# Tuning an antibody against a RelE/ParE family toxin

The target is a type II toxin-antitoxin system RelE/ParE family toxin from Myxococcota.

Target sequence (residues named without a prefix): MKRARIRLTVDAARQARDAAAWWIENRPAAPSLFREELAALLNLLRTAPEVGAPHAHRRIKGVRRAPLPTSRYLVYYMYDPSAGEVLVLAVWSALRGRPPRLSLK

Starting antibody Fv (H: for heavy, L: for light, each chain numbered sequentially): VH: EVQLVQSGAEVKKPGSSVKVSCKASGGLFFLYVFSWVRQAPGQGLEWMGGIDLFLETANYAQKFQGRVTITADESTSTAYMELSSLRSEDTAVYYCARGSLEDLWSFASWGQGTLVTVSS VL: NFMLTQPHSVSESPGKTVTISCTRSSGSIGLYGVYWYQQRPGSAPTTVIYRNNKRASGVPDRFSGSIDSSSNSASLTISGLKTEDEADYYCQSDDFRKGYAVFGGGTKLTVL

The predicted pose of the binder on its target:
Amino acid sequence: MKRARIRLTVDAARQARDAAAWWIENRPAAPSLFREELAALLNLLRTAPEVGAPHAHRRIKGVRRAPLPTSRYLVYYMYDPSAGEVLVLAVWSALRGRPPRLSLK
Amino acid sequence: EVQLVQSGAEVKKPGSSVKVSCKASGGLFFLYVFSWVRQAPGQGLEWMGGIDLFLETANYAQKFQGRVTITADESTSTAYMELSSLRSEDTAVYYCARGSLEDLWSFASWGQGTLVTVSS
Amino acid sequence: NFMLTQPHSVSESPGKTVTISCTRSSGSIGLYGVYWYQQRPGSAPTTVIYRNNKRASGVPDRFSGSIDSSSNSASLTISGLKTEDEADYYCQSDDFRKGYAVFGGGTKLTVL
Repeated sequence: MKRARIRLTVDAARQARDAAAWWIENRPAAPSLFREELAALLNLLRTAPEVGAPHAHRRIKGVRRAPLPTSRYLVYYMYDPSAGEVLVLAVWSALRGRPPRLSLK
Repeated sequence: EVQLVQSGAEVKKPGSSVKVSCKASGGLFFLYVFSWVRQAPGQGLEWMGGIDLFLETANYAQKFQGRVTITADESTSTAYMELSSLRSEDTAVYYCARGSLEDLWSFASWGQGTLVTVSS
Repeated sequence: NFMLTQPHSVSESPGKTVTISCTRSSGSIGLYGVYWYQQRPGSAPTTVIYRNNKRASGVPDRFSGSIDSSSNSASLTISGLKTEDEADYYCQSDDFRKGYAVFGGGTKLTVL
């Protein structure tokens, strides 16, 4: 079975890193929870990249969104089937009052 | 399941450096911590340091601070450990190990070990 | 940093039970957790117990782990000892906030 390659934009990687560091510092009873949930979603996207809900975006077509179940982050991504690649665009707390700005870089 | 395959044995002279590689197969390489653990003949296990690729941080045991450098290449899923200013007491088997996502600084998987011999 | 203290050696007869202790010098052993590794001569270590009391895949149920918060220690218990259990055993713990790991000195188990 072929698996899609996972790549993160610079912004998504920074957001994910910040979230992981925050969990280590502020949730010592479950310091790796965010990283565990992100890994589970990314592994799912490697074989089922279209599982995320379509998310309309004015400038970027084909955006999908999937939630992390307990950490309450949303993962914004797109899937290019011809390239076999999932590109993560943002890792964004569902608790914020506004959606993230998305960039392909 | 992850496999950790290390580079082969090396014989080195005192004062030189050695760089040992550890190629990981399976899983998402960048989400884990990779550690290096050594064992001198007849001695116990000694943690040298590790790299958290996700947080982009490397940490070293105080004993090795200044002599050890741990790096990784995401494109080849390979971690590296370089030990400089080698002495005869650095003769040891060097293991790479990977933590789990739940216990990042544990050693859920181990490489086969690399013997480094430092002799004149 | 902290230290983990293990006995240098333990011995017991086949069929009997042995317990190997591991004491953490600072920081709650229950928060940071303890891991146990078995190493037979000439081989890489393998995981026996992770997260205090959970057996790694393929490890017989006669191996068990426990924590004693009052003494800040962990124990590896091996019941029904077999000659194949003769090995070195290491405990390990961490400080996940600072990002480092520490091994105990190791315990040689002899099955007489």

Every structure and outcome here is computed, and none has been confirmed by experiment.

## Trial 1

Q: Any predicted binding benefit from H:L55D?

A: None, it's a large predicted liability. In CDR-H2, H:L55 rests against the target's R17 and A21. With aspartate, the antibody can't be placed reliably. Despite the nearby arginine, this spot probably needs a greasy side chain more than a negative charge.

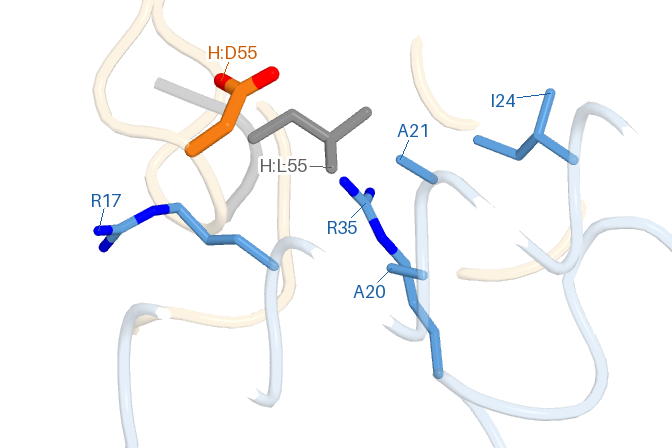
H:L55D near R17, A20, A21, I24 and R35, with the old side chain gray, the new one orange and target residues blue. Only one of the repeated predictions is pictured each time, with dashes for its possible hydrogen bonds; a bond that most other predictions lack is treated as absent in the text.

## Trial 2

Q: Do H:D52E and L:F96L make the modelled binder stickier?

A: No, it's predicted to be far less sticky. In the incumbent, still the starting design, H:D52 forms a salt bridge with R35 and L:F96 touches P31. The variant has no dependable binding position. The longer acid, the lost ring or both could be responsible.

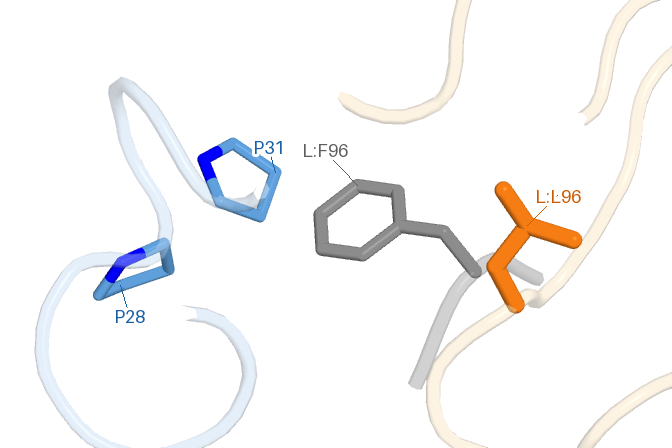
L:F96L beside P28 and P31, overlaid on the incumbent's pose.

## Trial 3

Q: Could you tell me whether H:L31F improves predicted affinity?

A: Yes, predicted affinity improves, and this becomes the incumbent. The CDR-H1 leucine touches A39 and hydrogen-bonds to R35 through its backbone. Phenylalanine keeps both interactions and also presses against R35, L38 and L42, while H:L28 picks up A39. The broad ring likely covers this helix's nonpolar face more fully.

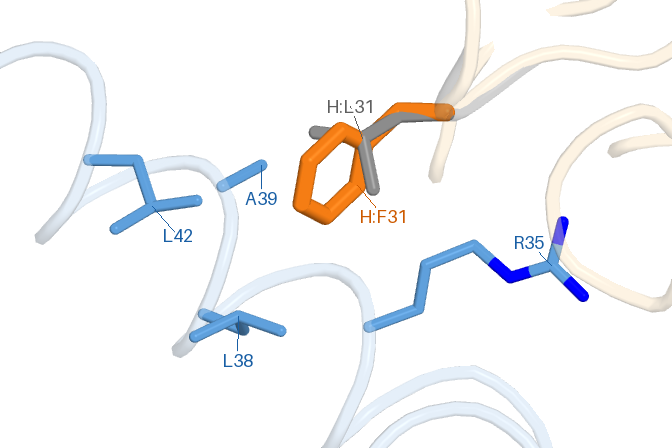
H:L31F with R35, L38, A39 and L42.

## Trial 4

Q: How does computed binding shift, if at all, with H:D52E and H:E56S?

A: It shifts sharply downward in the prediction. The original acids pair with arginines, H:D52 with R35 and H:E56 with R17, and the variant's placement is uncertain. Serine removes a charge, while glutamate's extra length may misalign one. H:D52E is suspect after a second setback, but neither trial isolates it.

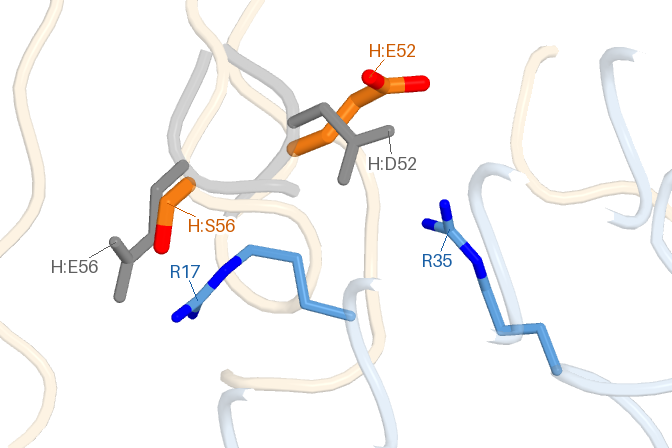
H:D52E and H:E56S near R17 and R35, overlaid on the incumbent's pose.

## Trial 5

Q: Any expected binding benefit from H:F31H?

A: None, it's a major predicted liability. Phenylalanine lies across R35, L38, A39 and L42, whereas histidine yields no convincing complex. A ring alone seems insufficient: histidine is smaller and more polar, probably a poor match for leucines and alanine.

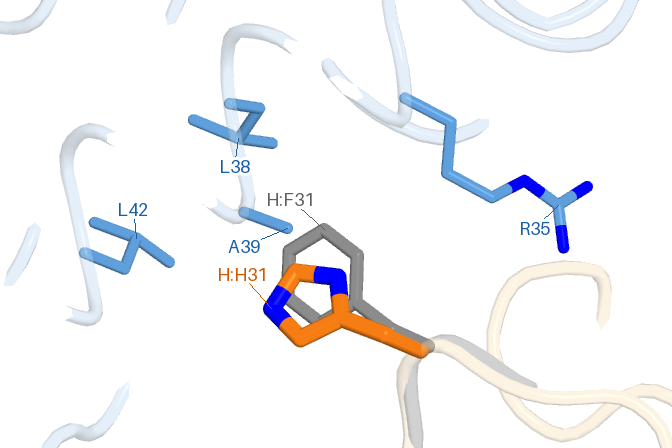
H:F31H by R35, L38, A39 and L42, overlaid on the incumbent's pose.

## Trial 6

Q: Does H:F54E make the modelled binder stickier?

A: No, it's computed to be much less sticky. H:F54 nestles between two target helices, among A16, R17, A20, F34, R35 and L38. With glutamate, the antibody docks differently, and the new acid pairs with R58 and R59. Those salt bridges apparently can't make up for leaving a largely hydrophobic niche.

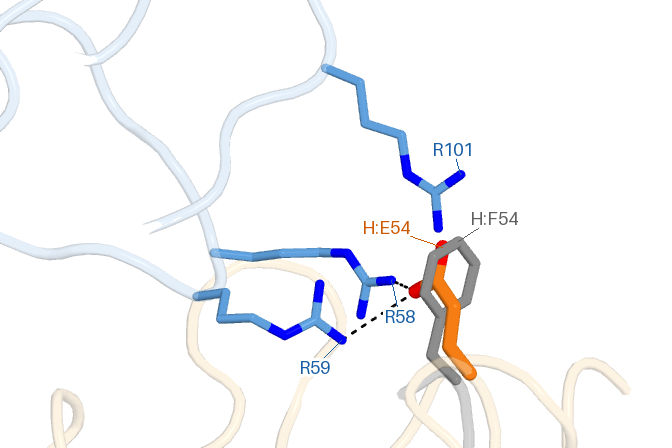
H:F54E with R58, R59 and R101, the incumbent superimposed on the variant's pose.

## Trial 7

Q: Can you say whether H:F54S with H:L104I improves predicted affinity?

A: No, predicted affinity drops steeply, and no trustworthy arrangement emerges. Serine removes the ring between the helices, while isoleucine reshapes a CDR-H3 side chain that leans on R35. Trial 6 makes the missing ring a plausible cause, though the two effects aren't separated here.

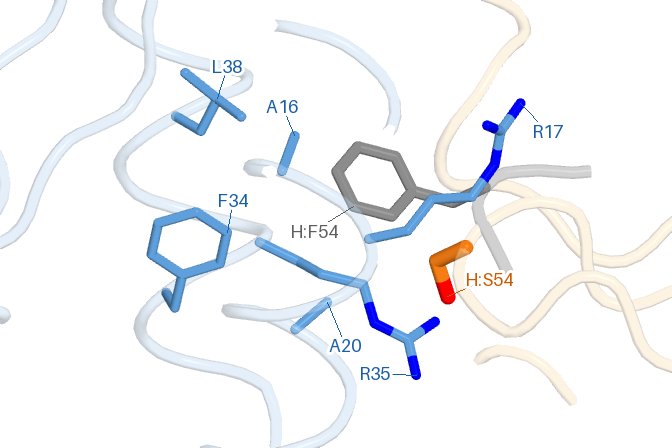
H:F54S with the target's A16, R17, A20, F34, R35 and L38.

## Trial 8

Q: Which way, if any, does computed binding shift with H:D52P?

A: Computed binding shifts far downward. Aspartate's salt bridge to R35 is impossible for proline, and the docking becomes unreliable. Proline also constrains the backbone, so a distorted CDR-H2 may add to the cost of the lost charge.

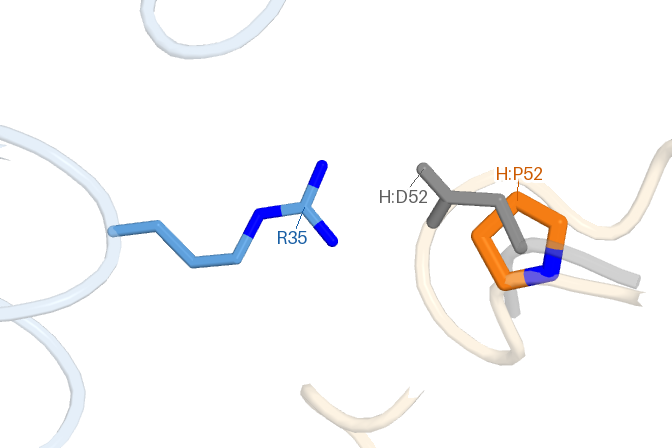
H:D52P beside R35, overlaid on the incumbent's pose.

## Trial 9

Q: Any predicted binding benefit from H:E102R?

A: Yes, a predicted benefit, and it joins H:L31F in the incumbent. In CDR-H3, H:E102 sits against E36, putting two negative charges close together. Arginine keeps the contact and forms a salt bridge, presumably turning repulsion into attraction.

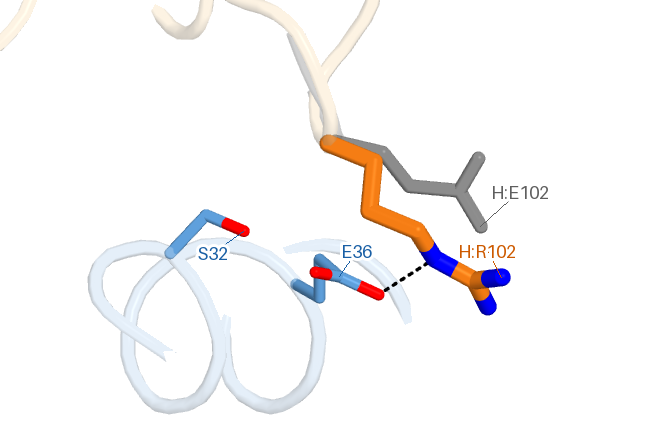
H:E102R with S32 and E36.

## Trial 10

Q: Do H:F31D and H:L104E make the modelled binder stickier?

A: No, it's expected to be far less sticky. Both original residues touch R35, and H:F31 also covers L38, A39 and L42. Acids might look attractive near an arginine, yet this variant finds no reliable fit. Lost nonpolar contact is a likely reason, with each change's share unknown.

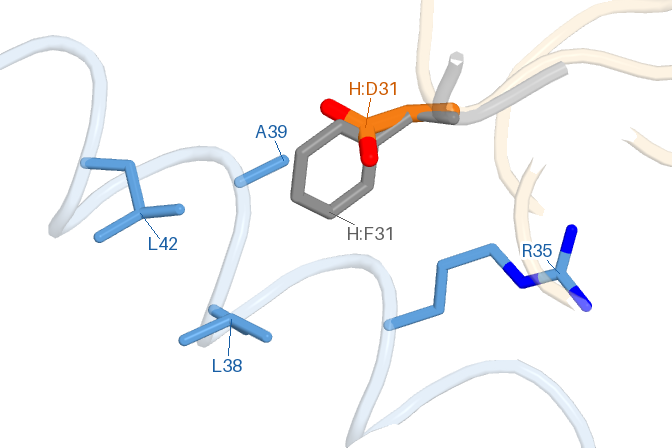
H:F31D near R35, L38, A39 and L42, overlaid on the incumbent's pose.

## Trial 11

Q: Could you tell me whether H:R102N with H:L104I improves computed affinity?

A: No, computed affinity drops heavily. Asparagine only grazes E36, giving up the salt bridge, while isoleucine still meets R35. Elsewhere, H:L28 and H:F30 gain contacts, but H:L55 loses A21, H:L101 loses E36 and L:F96 loses P28. The weakened hold on E36 may matter most, although H:L104I can't be cleared.

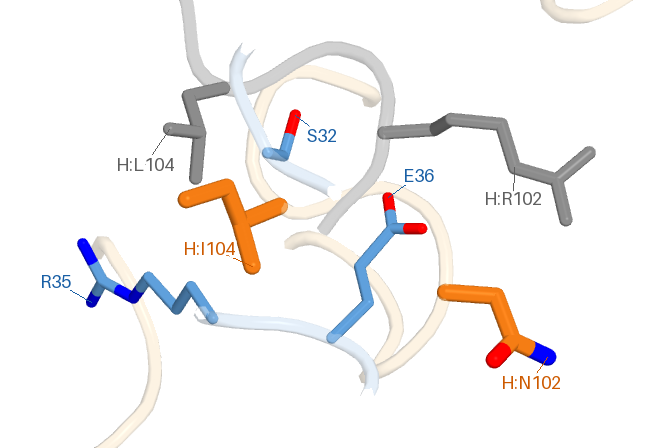
H:R102N and H:L104I with S32, R35 and E36.

## Trial 12

Q: How does predicted binding shift, if at all, with H:R102Y?

A: Predicted binding shifts a long way down. Tyrosine still lies against E36 but can't form arginine's salt bridge. This single change suggests that positive charge matters here, and that bulk is no substitute.

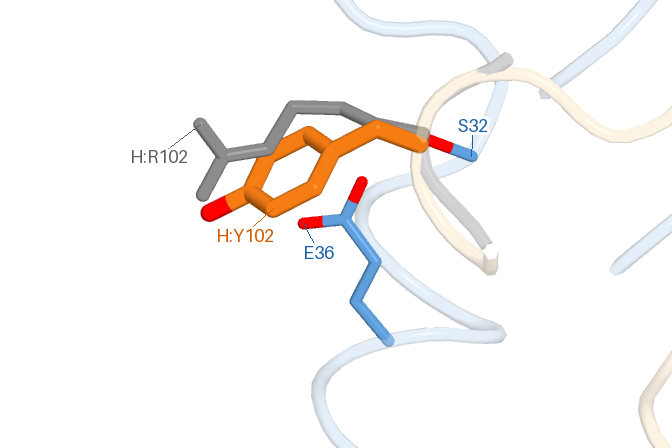
H:R102Y with S32 and E36.

## Trial 13

Q: Any expected binding benefit from H:L55M together with L:R97K?

A: Yes, a predicted benefit, and both enter the incumbent. At this stage H:L55 touches only A21, while the longer, flexible methionine reaches R17 too and stays nonpolar. In CDR-L3, lysine trades arginine's contact with P28 for one with I24. H:L101 loses touch with E36. Either change, or both, could supply the gain.

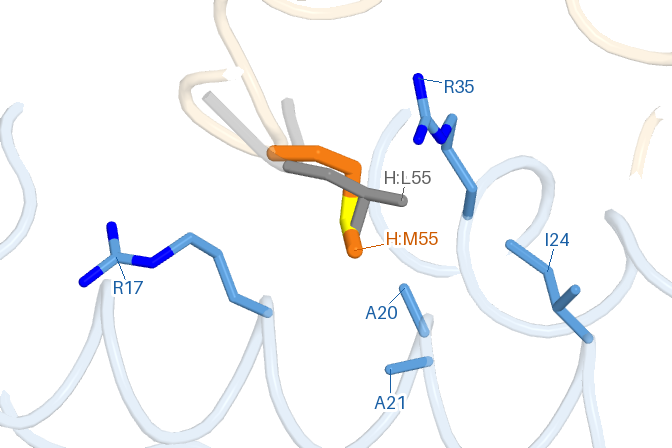
H:L55M near R17, A20, A21, I24 and R35.

## Trial 14

Q: Does H:L104P make the modelled binder stickier?

A: No, it's predicted to be about equally sticky, so the incumbent stays. Proline touches R35 as leucine does. H:L101 gains A39, while H:F31 stops pressing on R35 and H:M55 loses R17. The position appears to tolerate at least one other nonpolar shape.

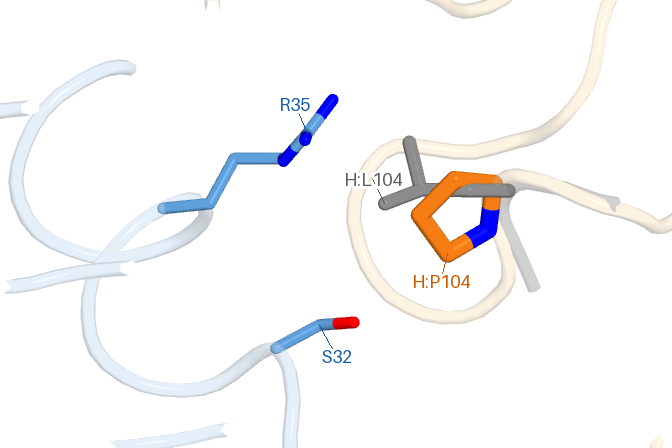
H:L104P with S32 and R35.

## Trial 15

Q: Can you say whether H:F34Y improves predicted affinity?

A: No, predicted affinity is roughly steady, and the change isn't kept. Neither ring makes lasting contact with the target. The salt bridge from H:R102 to E36 disappears without evident cost, which the contacts don't explain. Arginine's value may not depend on that exact pairing.

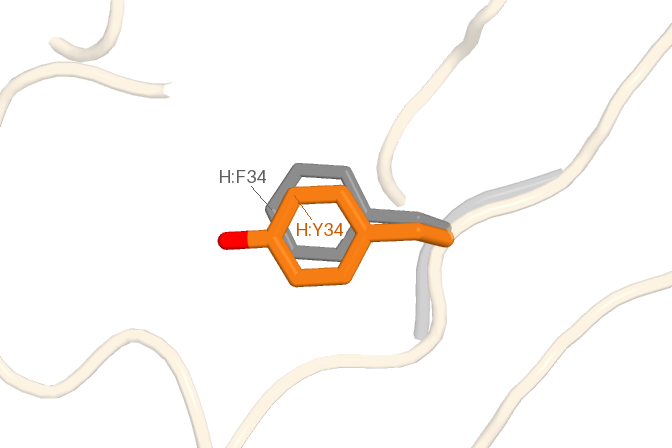
H:F34Y, with no target residue close enough to draw.

## What this target wants

The best design carries H:L31F, H:L55M, H:E102R and L:R97K. It is predicted to bind far better than the start, with a confidently modelled interface.

Final sequence: VH: EVQLVQSGAEVKKPGSSVKVSCKASGGLFFFYVFSWVRQAPGQGLEWMGGIDLFMETANYAQKFQGRVTITADESTSTAYMELSSLRSEDTAVYYCARGSLRDLWSFASWGQGTLVTVSS VL: NFMLTQPHSVSESPGKTVTISCTRSSGSIGLYGVYWYQQRPGSAPTTVIYRNNKRASGVPDRFSGSIDSSSNSASLTISGLKTEDEADYYCQSDDFKKGYAVFGGGTKLTVL

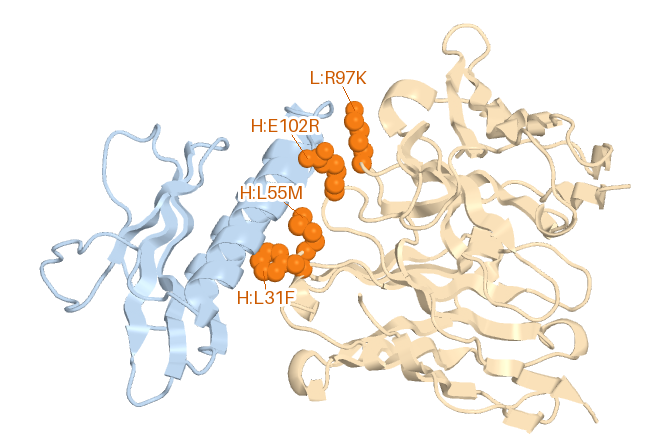
The whole final complex, with the target pale blue, the binder pale orange and side chains that differ from the start as orange spheres.

The predictions favor hydrophobic cover over two target helices: H:F31 across R35, L38, A39 and L42, H:F54 among A16, A20, R35 and L38, and a nonpolar side chain such as H:M55 against R17 and A21.

Around that core, they favor complementary charges: H:D52 facing R35 and H:R102 facing E36. H:E56 pairs with R17, though its contribution is never isolated. The same caution applies to L:F96 on P28 and P31, and to L:K97 on I24. Beside R35, H:L104 and H:P104 serve about equally well.

The predictions argue against polar or acidic replacements for H:F31, H:F54 and H:M55, even with a target arginine nearby. They also disfavor proline in place of H:D52, and glutamate or tyrosine in place of H:R102.